# Exploring Substitutions in a FabZ Minibinder

The target is bacterial 3-hydroxyacyl-[acyl-carrier-protein] dehydratase FabZ.

Target sequence: MDVQLPIEAKDIQKLIPHRYPFLQLDRITAFEPMKTLTAIKNVSINEPQFQGHFPDLPVMPGVLIIEAMAQACGTLAILSEGGRKENEFFFFAGIDEARFKRQVIPGDQLVFEVELLTSRRGIGKFNAVAKVDGQVAVEAIIMCAKRVV

Starting binder sequence: SEERRLLEGDLRFFVANLAGKSEEARELIEEVRRILEARPGGELSDEDHHRVIGIQFRLIRRYRKFAMEEARQ

All structures and binding outcomes here are computed predictions, not measurements.

## Design 1: Phe13 to Asp

Problem: Does changing the binder's Phe13 to Asp affect binding?

Solution: It seems to: predicted binding weakens sharply, and no reliable pose emerges. From the binder's first helix, Phe13 rests against target Gln49, His53, Pro61, Val63 and Leu64. A short, charged aspartate probably cannot fill this partly hydrophobic patch, and would be costly to bury. The starting design remains our baseline.

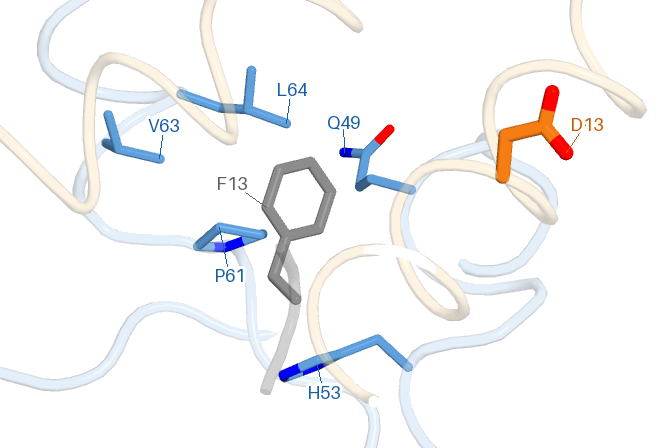
Phe13 to Asp overlaid on the starting pose, with the old side chain gray, the new one orange, and target Gln49, His53, Pro61, Val63 and Leu64 blue. Dashes in these pictures mark polar contacts in a single prediction; the text follows the consensus of the predictions, so the two can differ.

## Design 2: Glu2 to Ile and Met68 to Glu

Problem: If we swap Glu2 to Ile and Met68 to Glu, does the binder hold on any differently?

Solution: Yes, it is predicted to hold on better. Ile2 trades a hydrogen bond to the backbone of target Gln103 for packing against Lys101 and Arg102. In the binder's third helix, Glu68 keeps methionine's contact with target Phe22, while also touching Arg19 and hydrogen-bonding to its backbone. An acid plausibly suits that basic neighbor, though either substitution could explain the gain. Both join the baseline.

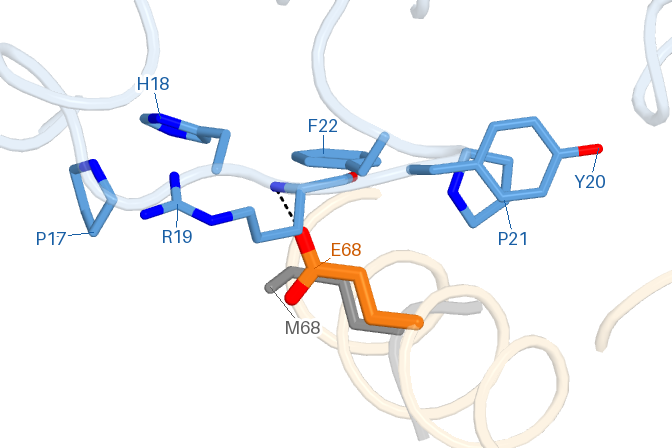
Met68 to Glu beside the target loop from Pro17 to Phe22.

## Design 3: Ala67 to Val

Problem: Quick check on the binder's Ala67 to Val: gain, loss, or wash?

Solution: A predicted gain. Alanine reaches only target Pro21, whereas valine also meets Phe22. Its extra methyl groups likely fill spare room against these nonpolar rings. Val67 is carried forward.

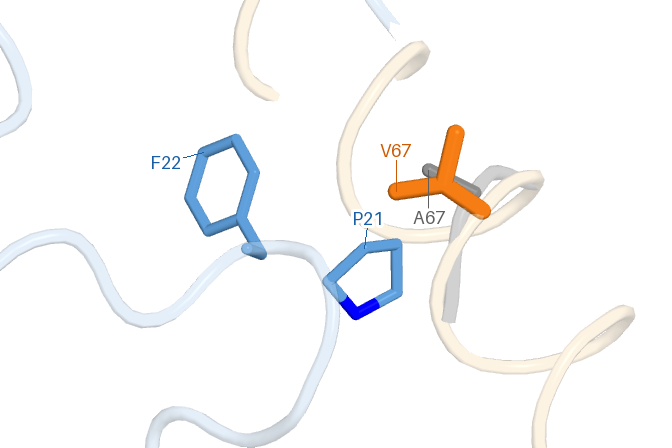
Ala67 to Val next to target Pro21 and Phe22.

## Design 4: Gln56 to Phe and Phe57 to His

Problem: Would Gln56 to Phe with Phe57 to His count as affinity maturation for the binder?

Solution: Yes, predicted affinity rises substantially. Position 56 only grazes target Val63, before and after. His57 preserves the old ring's packing on target Phe92 and Ala93, adds Ile95, and hydrogen-bonds to the Phe92 backbone. A ring with polar nitrogens can both pack against a strand and satisfy its backbone, which may explain the improvement, but the gain belongs to the pair. Both enter the baseline.

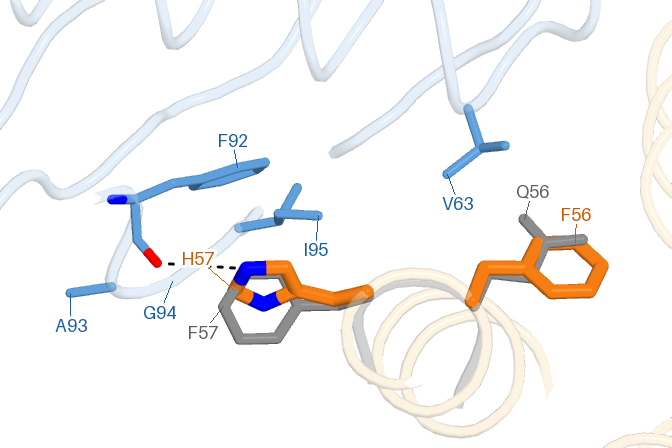
Gln56 to Phe and Phe57 to His, with target Val63 and Phe92 through Ile95.

## Design 5: Glu3 to Phe and Asn17 to Val

Problem: What is the verdict on Glu3 to Phe with Asn17 to Val in the binder?

Solution: Strongly detrimental in the prediction, with no dependable pose. Glu3 packs against target Arg99 and Phe100, forming a salt bridge with the former and a hydrogen bond to the latter's backbone. Phenylalanine's side chain can make neither bond. Asn17 only brushes target Gln51, so losing Glu3 is the likelier cause. We keep the baseline.

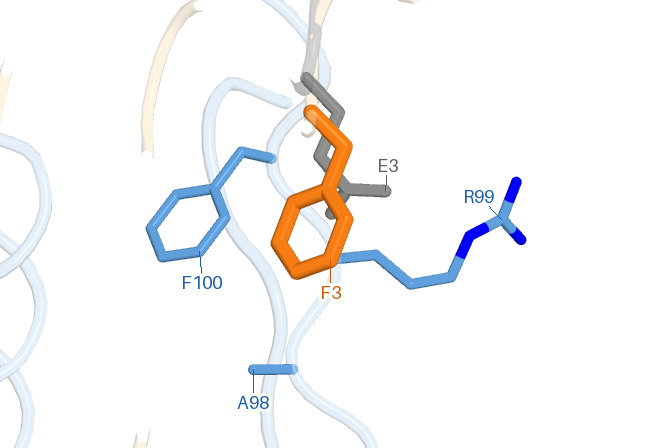
Glu3 to Phe near target Ala98, Arg99 and Phe100.

## Design 6: His57 to Trp

Problem: Does changing the binder's His57 to Trp affect binding?

Solution: It seems to: modelled binding weakens. Tryptophan touches target Glu67 and Phe92, but gives up histidine's backbone hydrogen bond and its packing on Ala93 and Ile95. Binder Phe13 and Tyr63 also leave target Leu64, and binder Val67 leaves target Phe22, suggesting that the larger ring nudges the binder out of place. His57 stays.

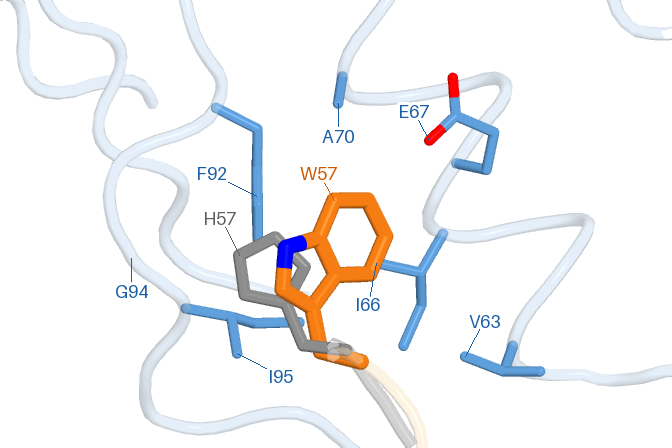
His57 to Trp among target residues including Glu67, Phe92 and Ile95.

## Design 7: Asp10 to Asn and Arg61 to Met

Problem: With Asp10 to Asn and Arg61 to Met, does the binder grip any differently?

Solution: Not really; the predicted hold is about the same. Like aspartate, Asn10 hydrogen-bonds to the backbone of target Gly62 and Val63, although it no longer packs on Pro61. Met61 reaches target Phe92, where arginine had no stable contact. Other contacts come and go, for no apparent net benefit, and neither substitution is kept.

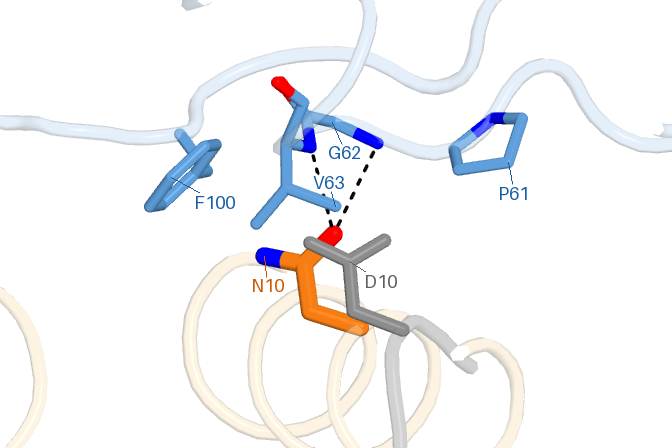
Asp10 to Asn beside target Pro61, Gly62 and Val63.

## Design 8: Glu47 to Ala and Ile60 to Leu

Problem: Gain, loss, or wash for the binder's Glu47 to Ala with Ile60 to Leu?

Solution: A predicted wash. Position 47 has no lasting target contact in either form. Leu60 retains isoleucine's packing on target Phe22 and Val63, exchanging Leu64 for Glu67. The two equally sized hydrophobic side chains seem to do similar work. The baseline stands.

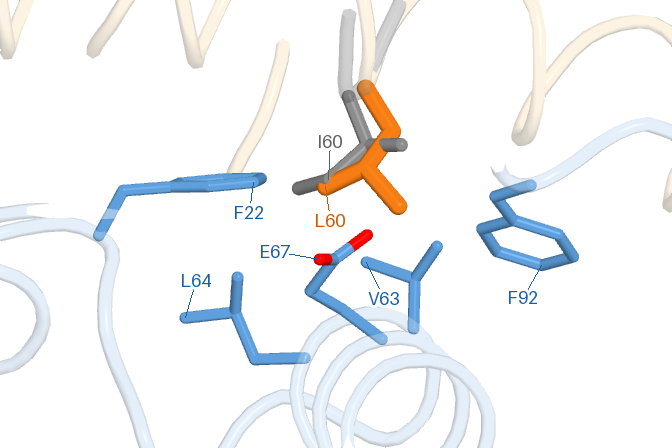
Ile60 to Leu with target Phe22, Val63, Leu64, Glu67 and Phe92.

## Design 9: His49 to Tyr

Problem: Is the binder's His49 to Tyr an affinity-maturing substitution?

Solution: No, computed affinity drops steeply. His49 lightly touches target Ala98 and Arg99, while tyrosine packs on Ala98 and hydrogen-bonds to its backbone. Farther along the helix, however, binder His57 loses its bond to target Phe92 and its contact with Ala93, and binder Ile60 loses target Val63. The longer side chain may gain its local contact by displacing the helix. We retain His49.

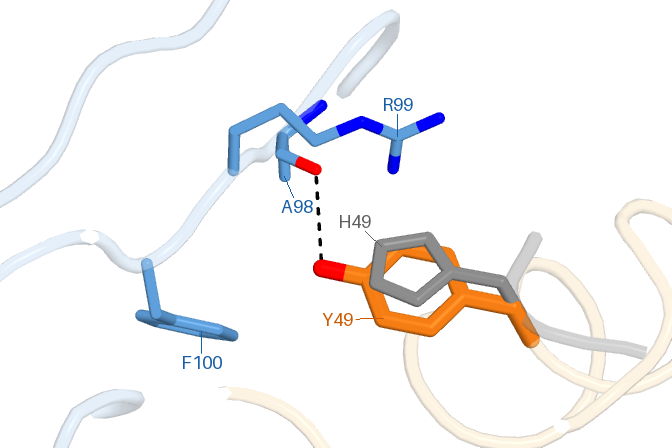
His49 to Tyr next to target Ala98, Arg99 and Phe100.

## Design 10: Asp10 to Asn and Phe66 to Val

Problem: What is the verdict on the binder's Asp10 to Asn with Phe66 to Val?

Solution: Neutral, by prediction. Asn10 again drops target Pro61 but preserves the backbone hydrogen bonds to Gly62 and Val63. Neither residue at position 66 steadily touches the target. This suggests that hydrogen bonding matters more than charge at position 10. The baseline is unchanged.

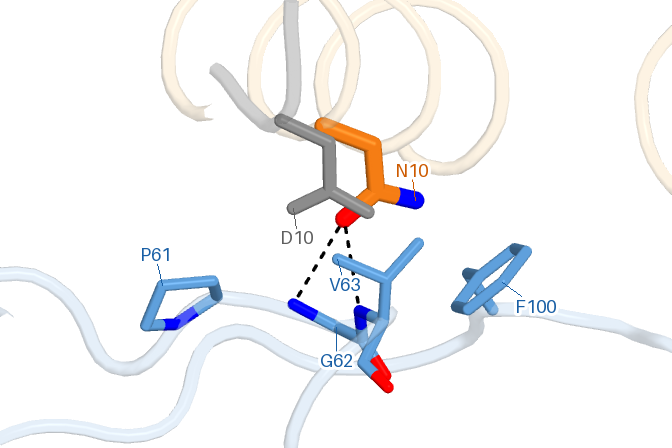
Asp10 to Asn with target Pro61, Gly62, Val63 and Phe100.

## Design 11: Asp46 to Arg and His57 to Ile

Problem: Do Asp46 to Arg and His57 to Ile in the binder affect binding?

Solution: They don't appear to: predicted binding is about level. Ile57 packs only on target Phe92, losing the backbone bond and the contacts with Ala93 and Ile95. Arg46 forms a salt bridge with target Glu97, where aspartate had no steady partner. The bridge may offset the loss, or histidine's bond may be dispensable; this pair cannot tell us which. Neither is adopted.

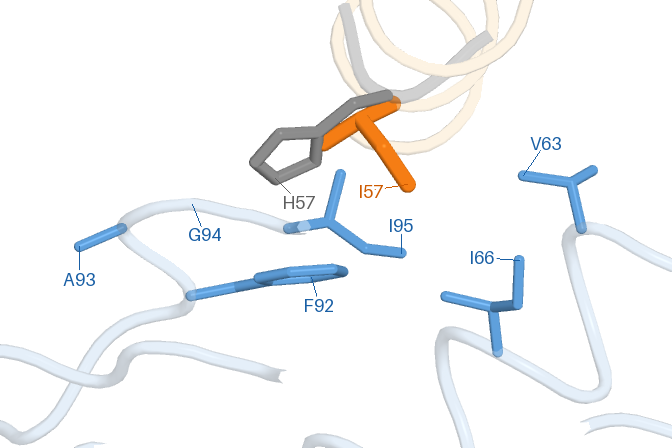
His57 to Ile beside the target strand from Phe92 to Ile95.

## Design 12: Asp10 to Ser and Phe56 to Ile

Problem: If we swap Asp10 to Ser and Phe56 to Ile, does the binder's hold change?

Solution: Yes, it is expected to loosen greatly. Ser10 packs only on target Val63 and loses the backbone hydrogen bonds, probably because it is too short. Binder Glu3 also loses its salt bridge to target Arg99. Ile56 skims target Val63 just as phenylalanine does, so position 10 is the stronger suspect, though both may contribute. The baseline stays.

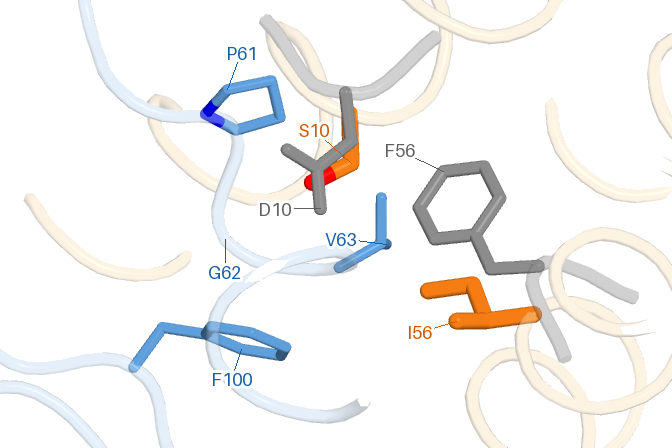
Asp10 to Ser and Phe56 to Ile, with target Pro61, Gly62, Val63 and Phe100.

## Design 13: Asp10 to Ala and His57 to Pro

Problem: Are the binder's Asp10 to Ala and His57 to Pro a gain, a loss, or a wash?

Solution: A large predicted loss. Ala10 scarcely reaches target Val63, and its methyl group cannot replace aspartate's hydrogen bonds. Pro57 packs on target Phe92, Gly94 and Ile95 but lacks histidine's backbone bond, and proline tends to distort helices. Either could do the damage, and we keep neither.

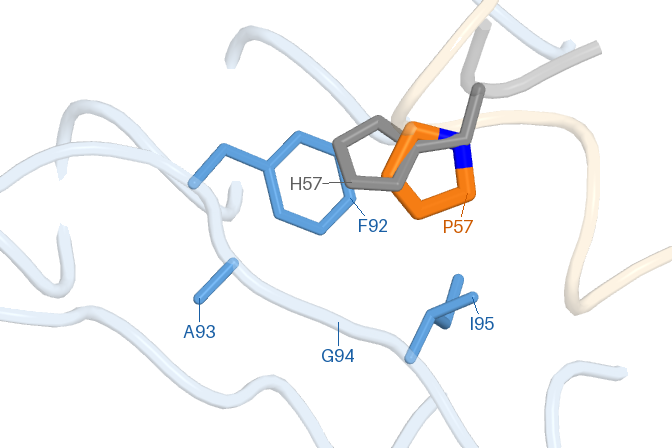
His57 to Pro against target Phe92, Ala93, Gly94 and Ile95.

## Design 14: Ile60 to Leu

Problem: Does the binder's Ile60 to Leu mature affinity on its own?

Solution: No, modelled affinity stays flat. Leucine again keeps target Phe22 and Val63 while trading Leu64 for Glu67. With no partner substitution involved, the site evidently tolerates either branching pattern. Ile60 remains.

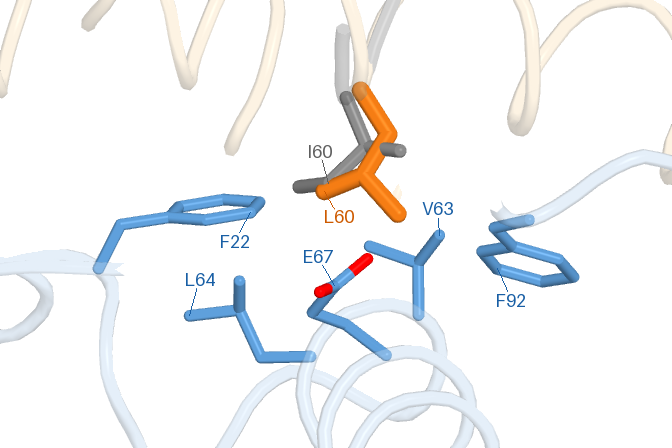
Ile60 to Leu among target residues including Phe22, Val63, Leu64 and Glu67.

## Design 15: Glu3 to Lys and Phe14 to Tyr

Problem: What is the verdict on Glu3 to Lys with Phe14 to Tyr in the binder?

Solution: Predicted to be severely detrimental, leaving no trustworthy pose. Lysine puts a positive charge where glutamate pairs with target Arg99 and bonds to the Phe100 backbone. Tyrosine adds a hydroxyl to a ring that packs on nonpolar target Val63. Charge repulsion is a plausible cause, but Tyr14 may share the blame. The baseline holds.

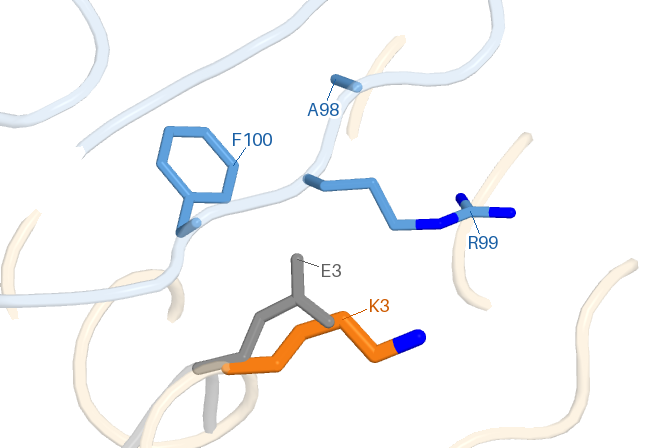
Glu3 to Lys near target Ala98, Arg99 and Phe100.

## Design 16: Asp10 to Asn and Arg12 to Met

Problem: Do the binder's Asp10 to Asn and Arg12 to Met affect binding?

Solution: They seem to: predicted binding weakens. Asn10 keeps the bonds to target Gly62 and Val63, and Met12 packs on target Phe54 as arginine does. Binder Ile60 loses target Leu64, and binder Ala71 loses target Tyr20. Asn10 is tolerated in its other pairings, so suspicion falls on Met12, though the contacts give no clear explanation. Neither is carried forward.

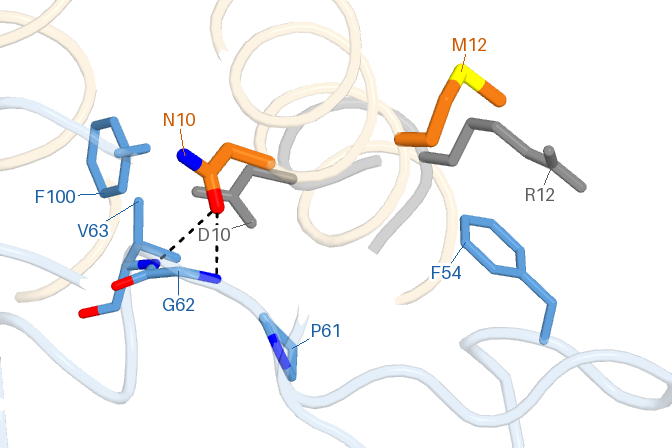
Asp10 to Asn and Arg12 to Met, with target Phe54, Pro61, Gly62 and Val63.

## The overall best design

Design 4 is the best, with a confidently modelled interface and far better predicted binding than the start. It carries Glu2 to Ile, Gln56 to Phe, Phe57 to His, Ala67 to Val and Met68 to Glu.

Final binder sequence: SIERRLLEGDLRFFVANLAGKSEEARELIEEVRRILEARPGGELSDEDHHRVIGIFHRLIRRYRKFVEEEARQ

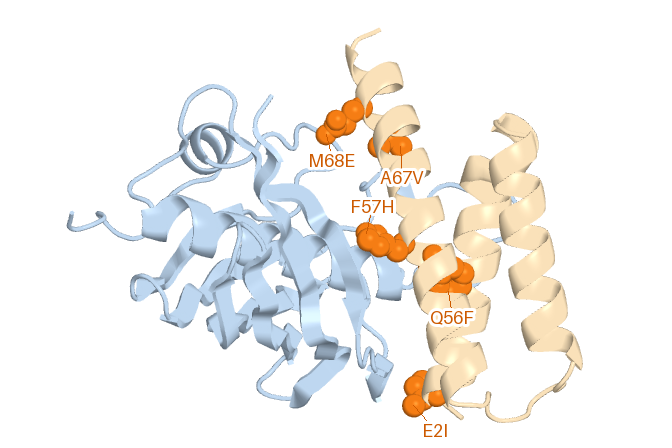
The final complex, with the target pale blue, the binder pale orange, and substituted side chains as orange spheres.

## What FabZ wants from a binder

On the binder's first helix, the predictions favor an acid at position 3 facing target Arg99, Asp or Asn at 10 to bond with the Gly62 and Val63 backbone, and a large hydrophobic side chain at 13. On the third helix, they favor His at 57 against the target's Phe92 strand, Ile or Leu at 60, and Val at 67 against target Pro21 and Phe22. Glu68, Ile2, Phe56 and His57 each arrive in a successful pair, so their individual shares are uncertain.

The predictions disfavor Asp at binder position 13 and the bulkier rings of Tyr at 49 and Trp at 57. With less certainty, since these come paired, they also disfavor losing the acid at 3, shortening the side chain at 10, Met at 12 and Pro at 57. A new contact appears most useful when it leaves the rest of the interface seated.